Mutating a minibinder against a bacterial FmdB zinc ribbon protein

The target, a bacterial regulatory protein containing an FmdB zinc ribbon domain: MTTPYHLSYACTECRKSFKRHVNLMEEIPKELSCPDCGKPAINLGRHFKPPKKSDKKQWEKIKFLIDNGFRFQKIRTGSGHHETIPYPETLEEAKEFVEKNKQYAKS

The starting binder, 87 residues long: PIKLLKKLLKYFKKNHPLIYFVVKNVAKIYKDDPKKLKRFVKILDKAVKKSSNAQFIMSYILDNLPEYMVDIIFDLAEEWYELKKKQ

The predicted pose of the binder on its target:
Amino acid sequence: MTTPYHLSYACTECRKSFKRHVNLMEEIPKELSCPDCGKPAINLGRHFKPPKKSDKKQWEKIKFLIDNGFRFQKIRTGSGHHETIPYPETLEEAKEFVEKNKQYAKS
Amino acid sequence: PIKLLKKLLKYFKKNHPLIYFVVKNVAKIYKDDPKKLKRFVKILDKAVKKSSNAQFIMSYILDNLPEYMVDIIFDLAEEWYELKKKQ
Repeated sequence: MTTPYHLSYACTECRKSFKRHVNLMEEIPKELSCPDCGKPAINLGRHFKPPKKSDKKQWEKIKFLIDNGFRFQKIRTGSGHHETIPYPETLEEAKEFVEKNKQYAKS
Repeated sequence: PIKLLKKLLKYFKKNHPLIYFVVKNVAKIYKDDPKKLKRFVKILDKAVKKSSNAQFIMSYILDNLPEYMVDIIFDLAEEWYELKKKQ
């Protein structure tokens, strides 16, 4: 059985996301053009669930995280690398999260 | 399971560099967890016995491993492609 795996690409301008099927034997794009506005939509991984478009606070948090190098990449801790640091629930928590975790930021 | 893992690593090193990278690093992660390592090696051996095609092998292991291992494999594949770039 071949279960399709999807990555979520989020456009913070349009406050939406779309999914792309994955083949791990090929390079995975870090961004794609947003189908609505043409601006970059960012790969936020397999588990990203977009908030409602109307939830501006959640989309502000997402944009803040992306702008500071956090694309919901797993930050693994503990023996065996199976524990992860949870991502913040609010923009205020995200500000603290970015400061505490800046060694894990990606360009 | 150590003997079989060594045989599989030798095969992948020659034939499928991305899968070799994935298998090598999963084995490092679970070196002190023989139950999880044994499960991984068993599924990997089954995949190789069914096909020599890299895409089939990767799809088979992703479909038959627990979600936490699938997450690790995705992270490792992304790391592989980053390492192949000149950065």

The site was mostly loops. Target Y5, V22, L24 and M25 offered a hydrophobic surface, while R46, K74 and R76 supplied positive charge. The binder met both mainly through helices 4 and 5. All structures and outcomes here were computed, and none was measured. Each trial was built on and compared with the best design so far, called the reference.

Trial 1 made the Y81R variant, and the prediction was no gain, no loss. On binder helix 5, Y81 hydrogen bonded to the backbone of target L24, M25 and E26 and lay against E26 and E27. Arginine, also long and able to donate hydrogen bonds, reproduced all of this, which probably explained the tie. Tyrosine stayed.

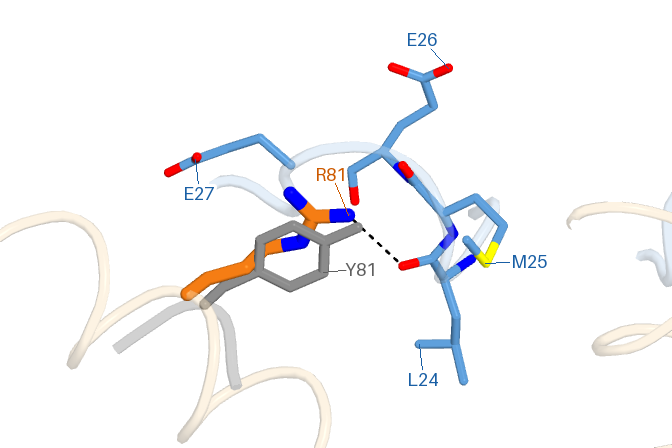
Binder Y81R, with the old side chain gray, the new one orange, and target L24, M25, E26 and E27 blue. Throughout, dashed lines are the polar contacts of just the one model drawn; the text counts only contacts that most of the models share.

Trial 2 combined M58H and E67Q, which made for a far worse predicted binder, and both were dropped. M58 on binder helix 4 had rested against target L24 and M25, and E67 on helix 5 had formed a salt bridge with target R46. The variant could not be placed reliably, so its contacts were unknown. Added polarity at a hydrophobic patch, the missing charge, or both could have been responsible.

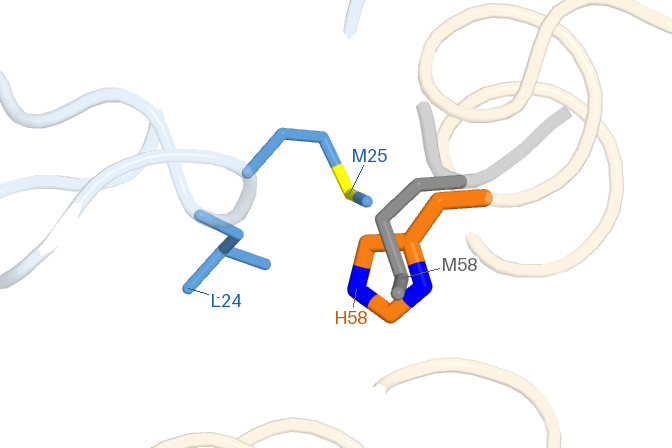
Binder M58H beside target L24 and M25.

In trial 3, there was reason to expect that L62F weakened binding, so it was rejected. This helix 4 residue still touched target Y5 and L24, but its backbone hydrogen bond to Y5 disappeared, and binder M58 and A77 lost contact with target L24. The rigid ring may have been too bulky to sit as leucine had.

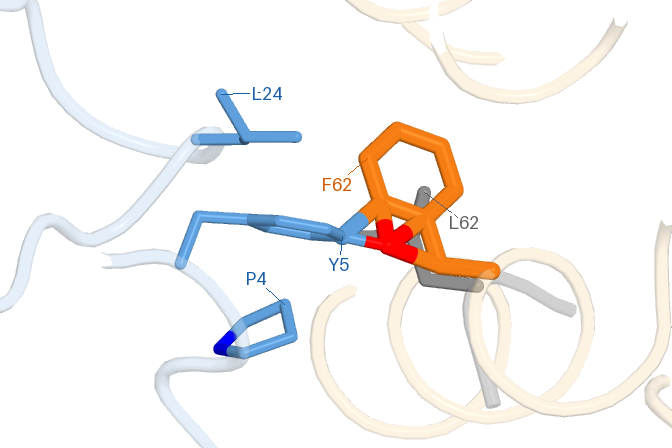
Binder L62F with target P4, Y5 and L24.

Trial 4 paired D63W with V70D, a combination computed to be unfavorable and discarded. Binder D63 had hydrogen bonded to the backbone of target T3, whereas tryptophan only grazed target M1. At binder position 70, aspartate replaced nonpolar contact with target Y5 by a hydrogen bond and sat against target R46, whose salt bridge to binder E67 vanished. Either mutation could have done the damage.

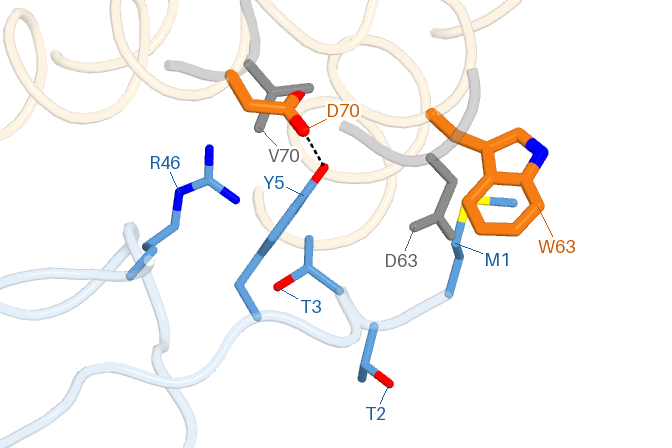
Binder D63W and V70D among target M1, T2, T3, Y5 and R46.

The L18W variant of trial 5 brought no predicted gain or loss. On binder helix 2, leucine touched target M25, and tryptophan also reached target L24 and hydrogen bonded to its backbone. Binder M58 and A77 came away from that same leucine, so the mutation may simply have traded contacts. The reference stood.

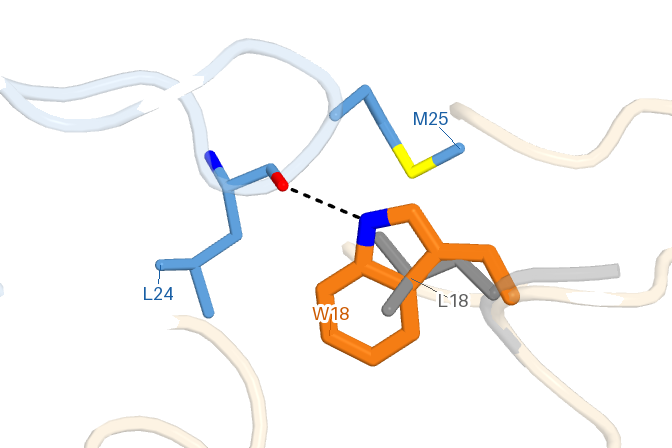
Binder L18W next to target L24 and M25.

In trial 6, D75E made for a better predicted binder and became the new reference. Both acids formed a salt bridge from binder helix 5 to target R76, so the contacts alone did not explain the gain. Glutamate's extra methylene may have let the charges meet with less strain.

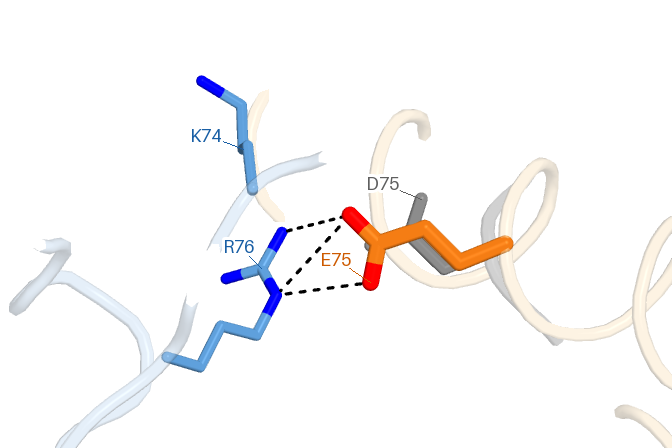
Binder D75E with target K74 and R76.

Trial 7 introduced Q55N and E67D, and there was reason to expect stronger binding. In the reference, binder Q55 on helix 4 hydrogen bonded to target N23, while the shorter asparagine lay against target M25. Binder D67 retained the salt bridge to target R46, and binder S59 gained a backbone hydrogen bond to target Y5. Shorter side chains perhaps allowed a closer fit, although neither mutation could be credited alone. Both joined D75E in the reference.

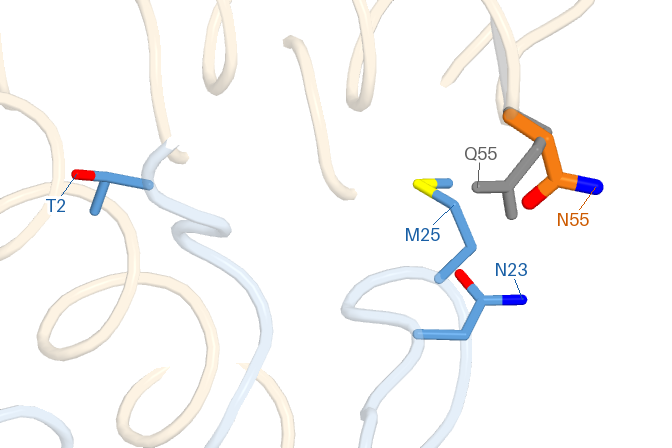
Binder Q55N near target T2, N23 and M25.

In trial 8, A77F with Y81M was predicted to be highly unfavorable, and neither was kept. Binder position 77, on helix 5, touched target L24 before and after. Methionine at 81 still lay against target E26 and E27 but could not donate tyrosine's hydrogen bonds to the target backbone. That loss was a plausible cause, though the larger residue at 77 may have contributed.

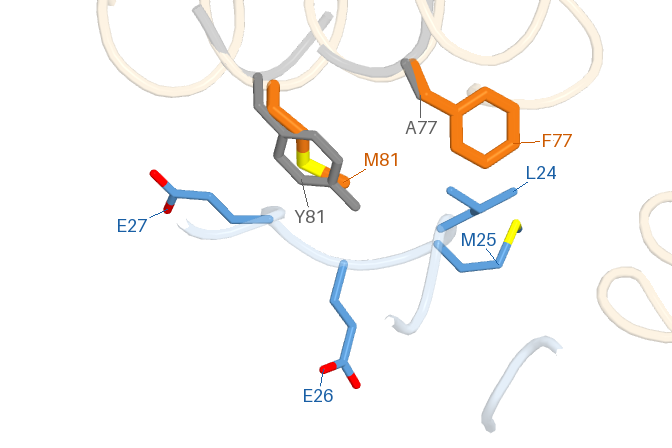
Binder Y81M and A77F with target L24, M25, E26 and E27.

Trial 9, the L62V variant, came out about level in predicted binding and was not adopted. Valine stayed against target Y5 but touched target P4 in place of L24. Target L24 also lost its contact with binder A77 and its backbone hydrogen bond from binder Y81. Position 62 apparently accommodated a smaller aliphatic residue more easily than the aromatic one in trial 3.

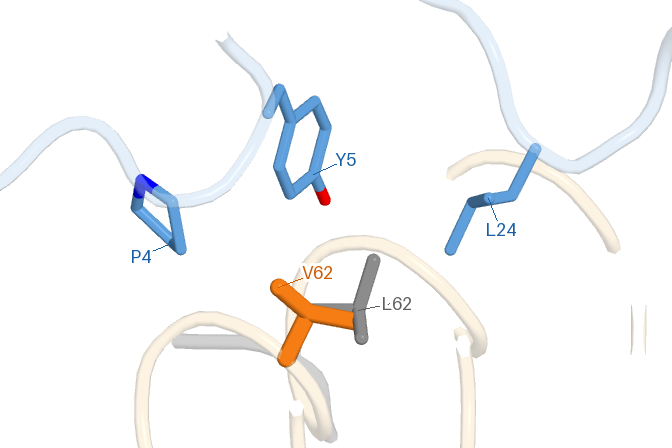
Binder L62V beside target P4, Y5 and L24.

In trial 10, Y81L made for a worse binder in the prediction and was dropped. Leucine touched target E26, E27 and even I28, but the hydrogen bonds to the target backbone were gone. Since arginine had preserved those bonds and tied, while both variants lacking them fell behind, this position probably needed a donor as well as bulk.

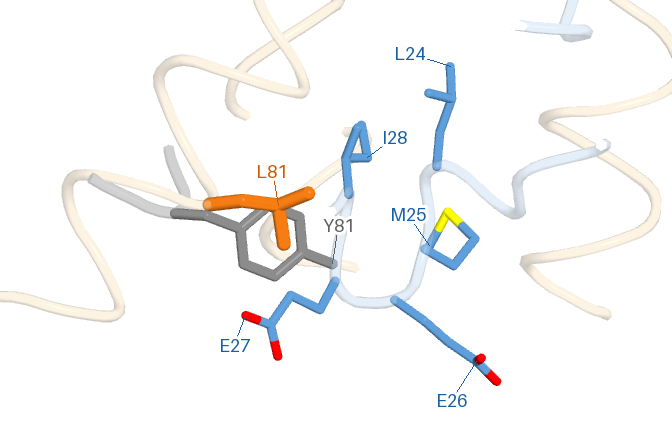
Binder Y81L with target residues L24 through I28.

For I72T in trial 11, there was reason to expect neither stronger nor weaker binding. On binder helix 5, isoleucine had leaned on target R76, whereas threonine hydrogen bonded to target H81. The new polar contact may have roughly repaid the lost packing. Isoleucine remained.

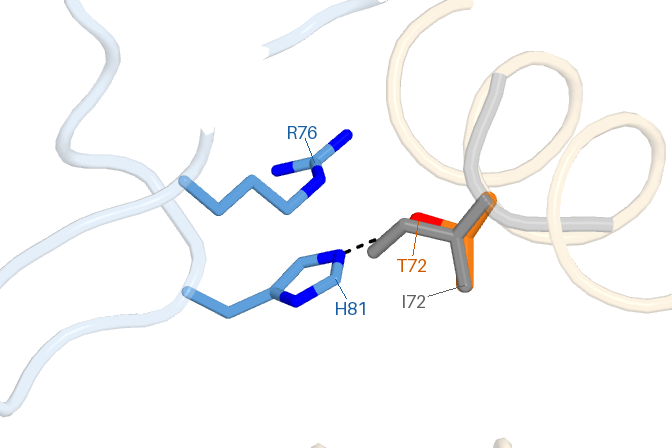
Binder I72T near target R76 and H81.

In trial 12, D33Y was computed to be neutral and was left out. This binder loop residue had only brushed target H82. Tyrosine settled against target G80 and H82 and hydrogen bonded to S79, which suggested that extra contact with this stretch of the target was worth little.

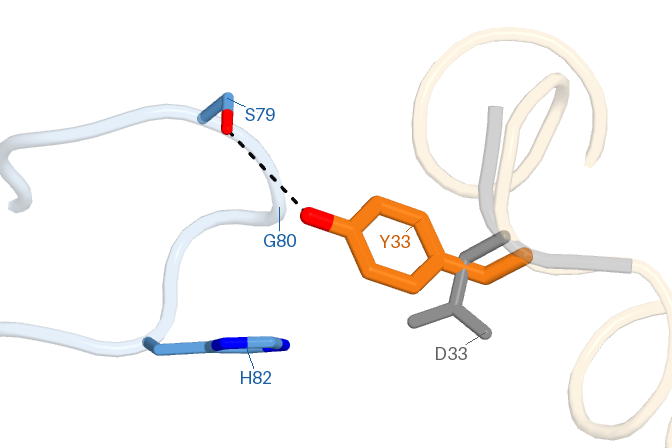
Binder D33Y with target S79, G80 and H82.

Trial 13 made the N55W and F74D variant, predicted to bind worse and dropped. On binder helix 5, F74 had nestled among target L7, V22, L24, I28 and R46. Aspartate gave these up and engaged only target Y5, including a hydrogen bond. Tryptophan at binder position 55 spread from target M25 onto N23 and E26. Putting a charge in a largely hydrophobic pocket seemed the likelier problem, but this pair could not settle it.

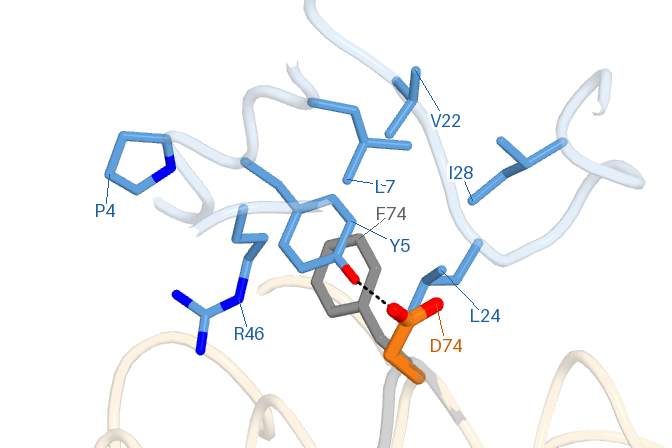
Binder F74D amid target Y5, L7, V22, L24, I28 and R46.

In trial 14, K36R made for an essentially unchanged predicted binder, so lysine stayed. From binder helix 3, either long basic side chain lay against target H82 and hydrogen bonded to it. Binder Y30 and Y68 also reached that histidine in the variant, to no evident benefit.

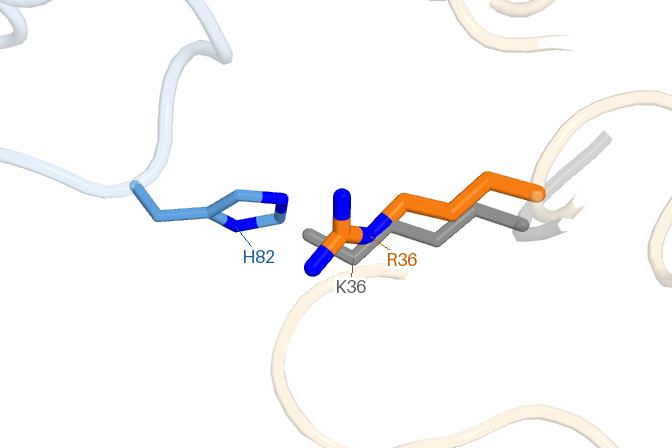
Binder K36R beside target H82.

Trial 15 tested F74E, and there was reason to expect weaker binding. Like aspartate, glutamate hydrogen bonded to target Y5 and gave up the ring's contacts with target L7, V22, L24, I28 and R46. With no second mutation involved, this was better evidence that the pocket favored a large nonpolar group. Phenylalanine was retained.

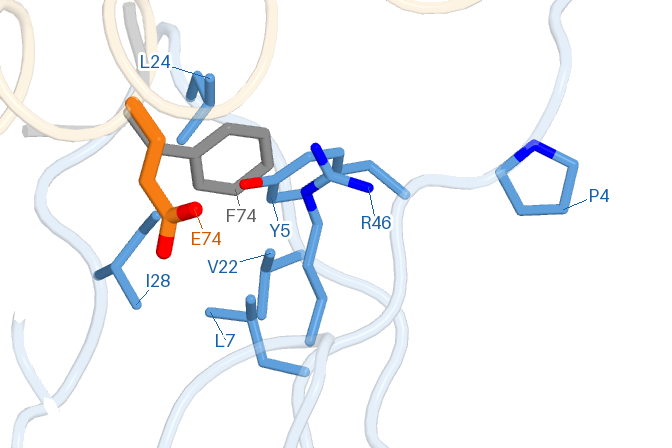
Binder F74E amid target Y5, L7, V22, L24, I28 and R46.

In trial 16, P1M was predicted to be favorable and entered the reference. Neither residue at the binder's N terminus made lasting contact with the target. Elsewhere, backbone hydrogen bonds appeared between binder L62 and target Y5 and between binder D67 and target R46, while binder S59 lost its bond to Y5 and binder K36 left target H82. Any effect was presumably indirect, and the contacts did not reveal its route.

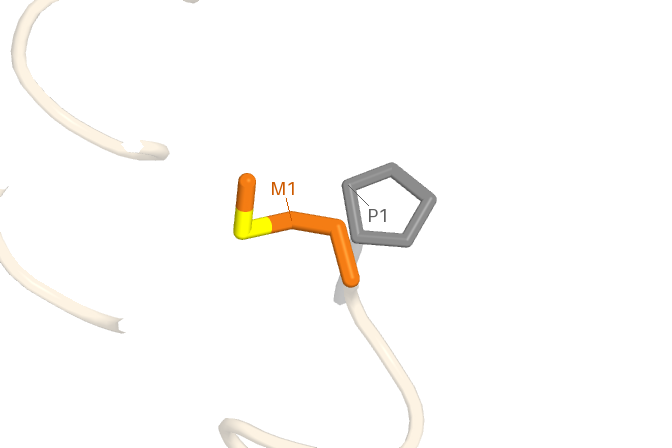
Binder P1M, with the old binder laid onto the new pose and no target residue near enough to draw.

Trial 17 made the S59L and A77F variant, with no predicted gain or loss, and the reference was kept. On binder helix 4, S59 had hydrogen bonded to target T2, while leucine lay against target Y5 and L24. Binder F77 made fuller contact with target L24 than alanine had, but binder Y81 lost its hydrogen bond to that residue's backbone. These changes may have cancelled out. A77F was tolerable in this company, which pointed toward Y81M, or the particular pairing, as the trouble in trial 8.

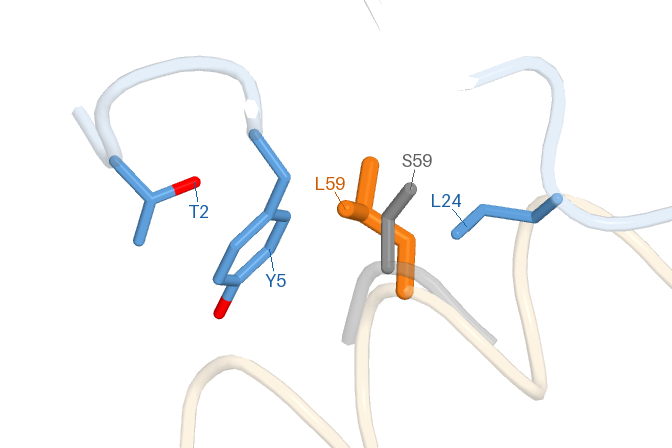
Binder S59L with target T2, Y5 and L24.

The best design overall carried P1M, Q55N, E67D and D75E. It had a confidently modelled interface and was predicted to bind far better than the start.

Its sequence: MIKLLKKLLKYFKKNHPLIYFVVKNVAKIYKDDPKKLKRFVKILDKAVKKSSNANFIMSYILDNLPDYMVDIIFELAEEWYELKKKQ

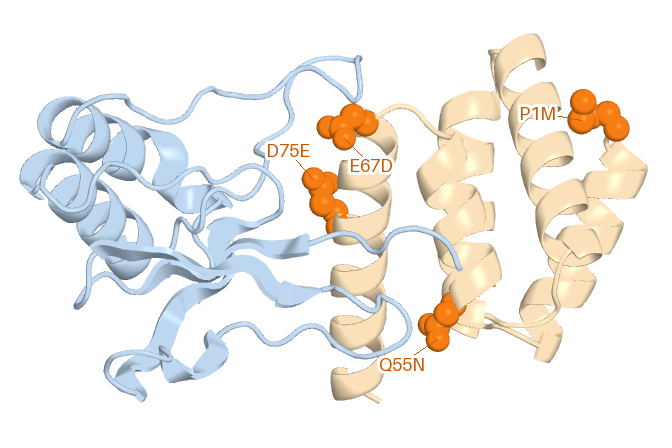
The whole final complex, with the target pale blue, the binder pale orange, and side chains that differ from the start as orange spheres.

For this target, the predictions favored a hydrophobic center on binder helices 4 and 5. Binder F74 covered target Y5, L7, V22 and L24, with binder M58, L62 and V70 filling in around target Y5, L24 and M25. Position 74 appeared to need a large nonpolar side chain, and position 62 an aliphatic one such as leucine or valine. Binder position 81 did best with a long hydrogen bond donor, tyrosine or arginine, reaching the target backbone from L24 to E26.

Beside that center, the favored design set acids against the target's basic residues: binder D67 against R46, binder D71 against R46 and K74, and binder E75 against R76, although D71 was never varied. Length seemed to matter, with glutamate preferred at 75, and aspartate at 67 favored together with asparagine at 55. Methionine at binder position 1 also helped, for unclear reasons.

The predictions argued against an acid at binder position 74, a purely nonpolar side chain at 81, phenylalanine at 62, and the pairs M58H with E67Q and D63W with V70D. Mutations that added contacts along target S79 to H82 brought no predicted reward.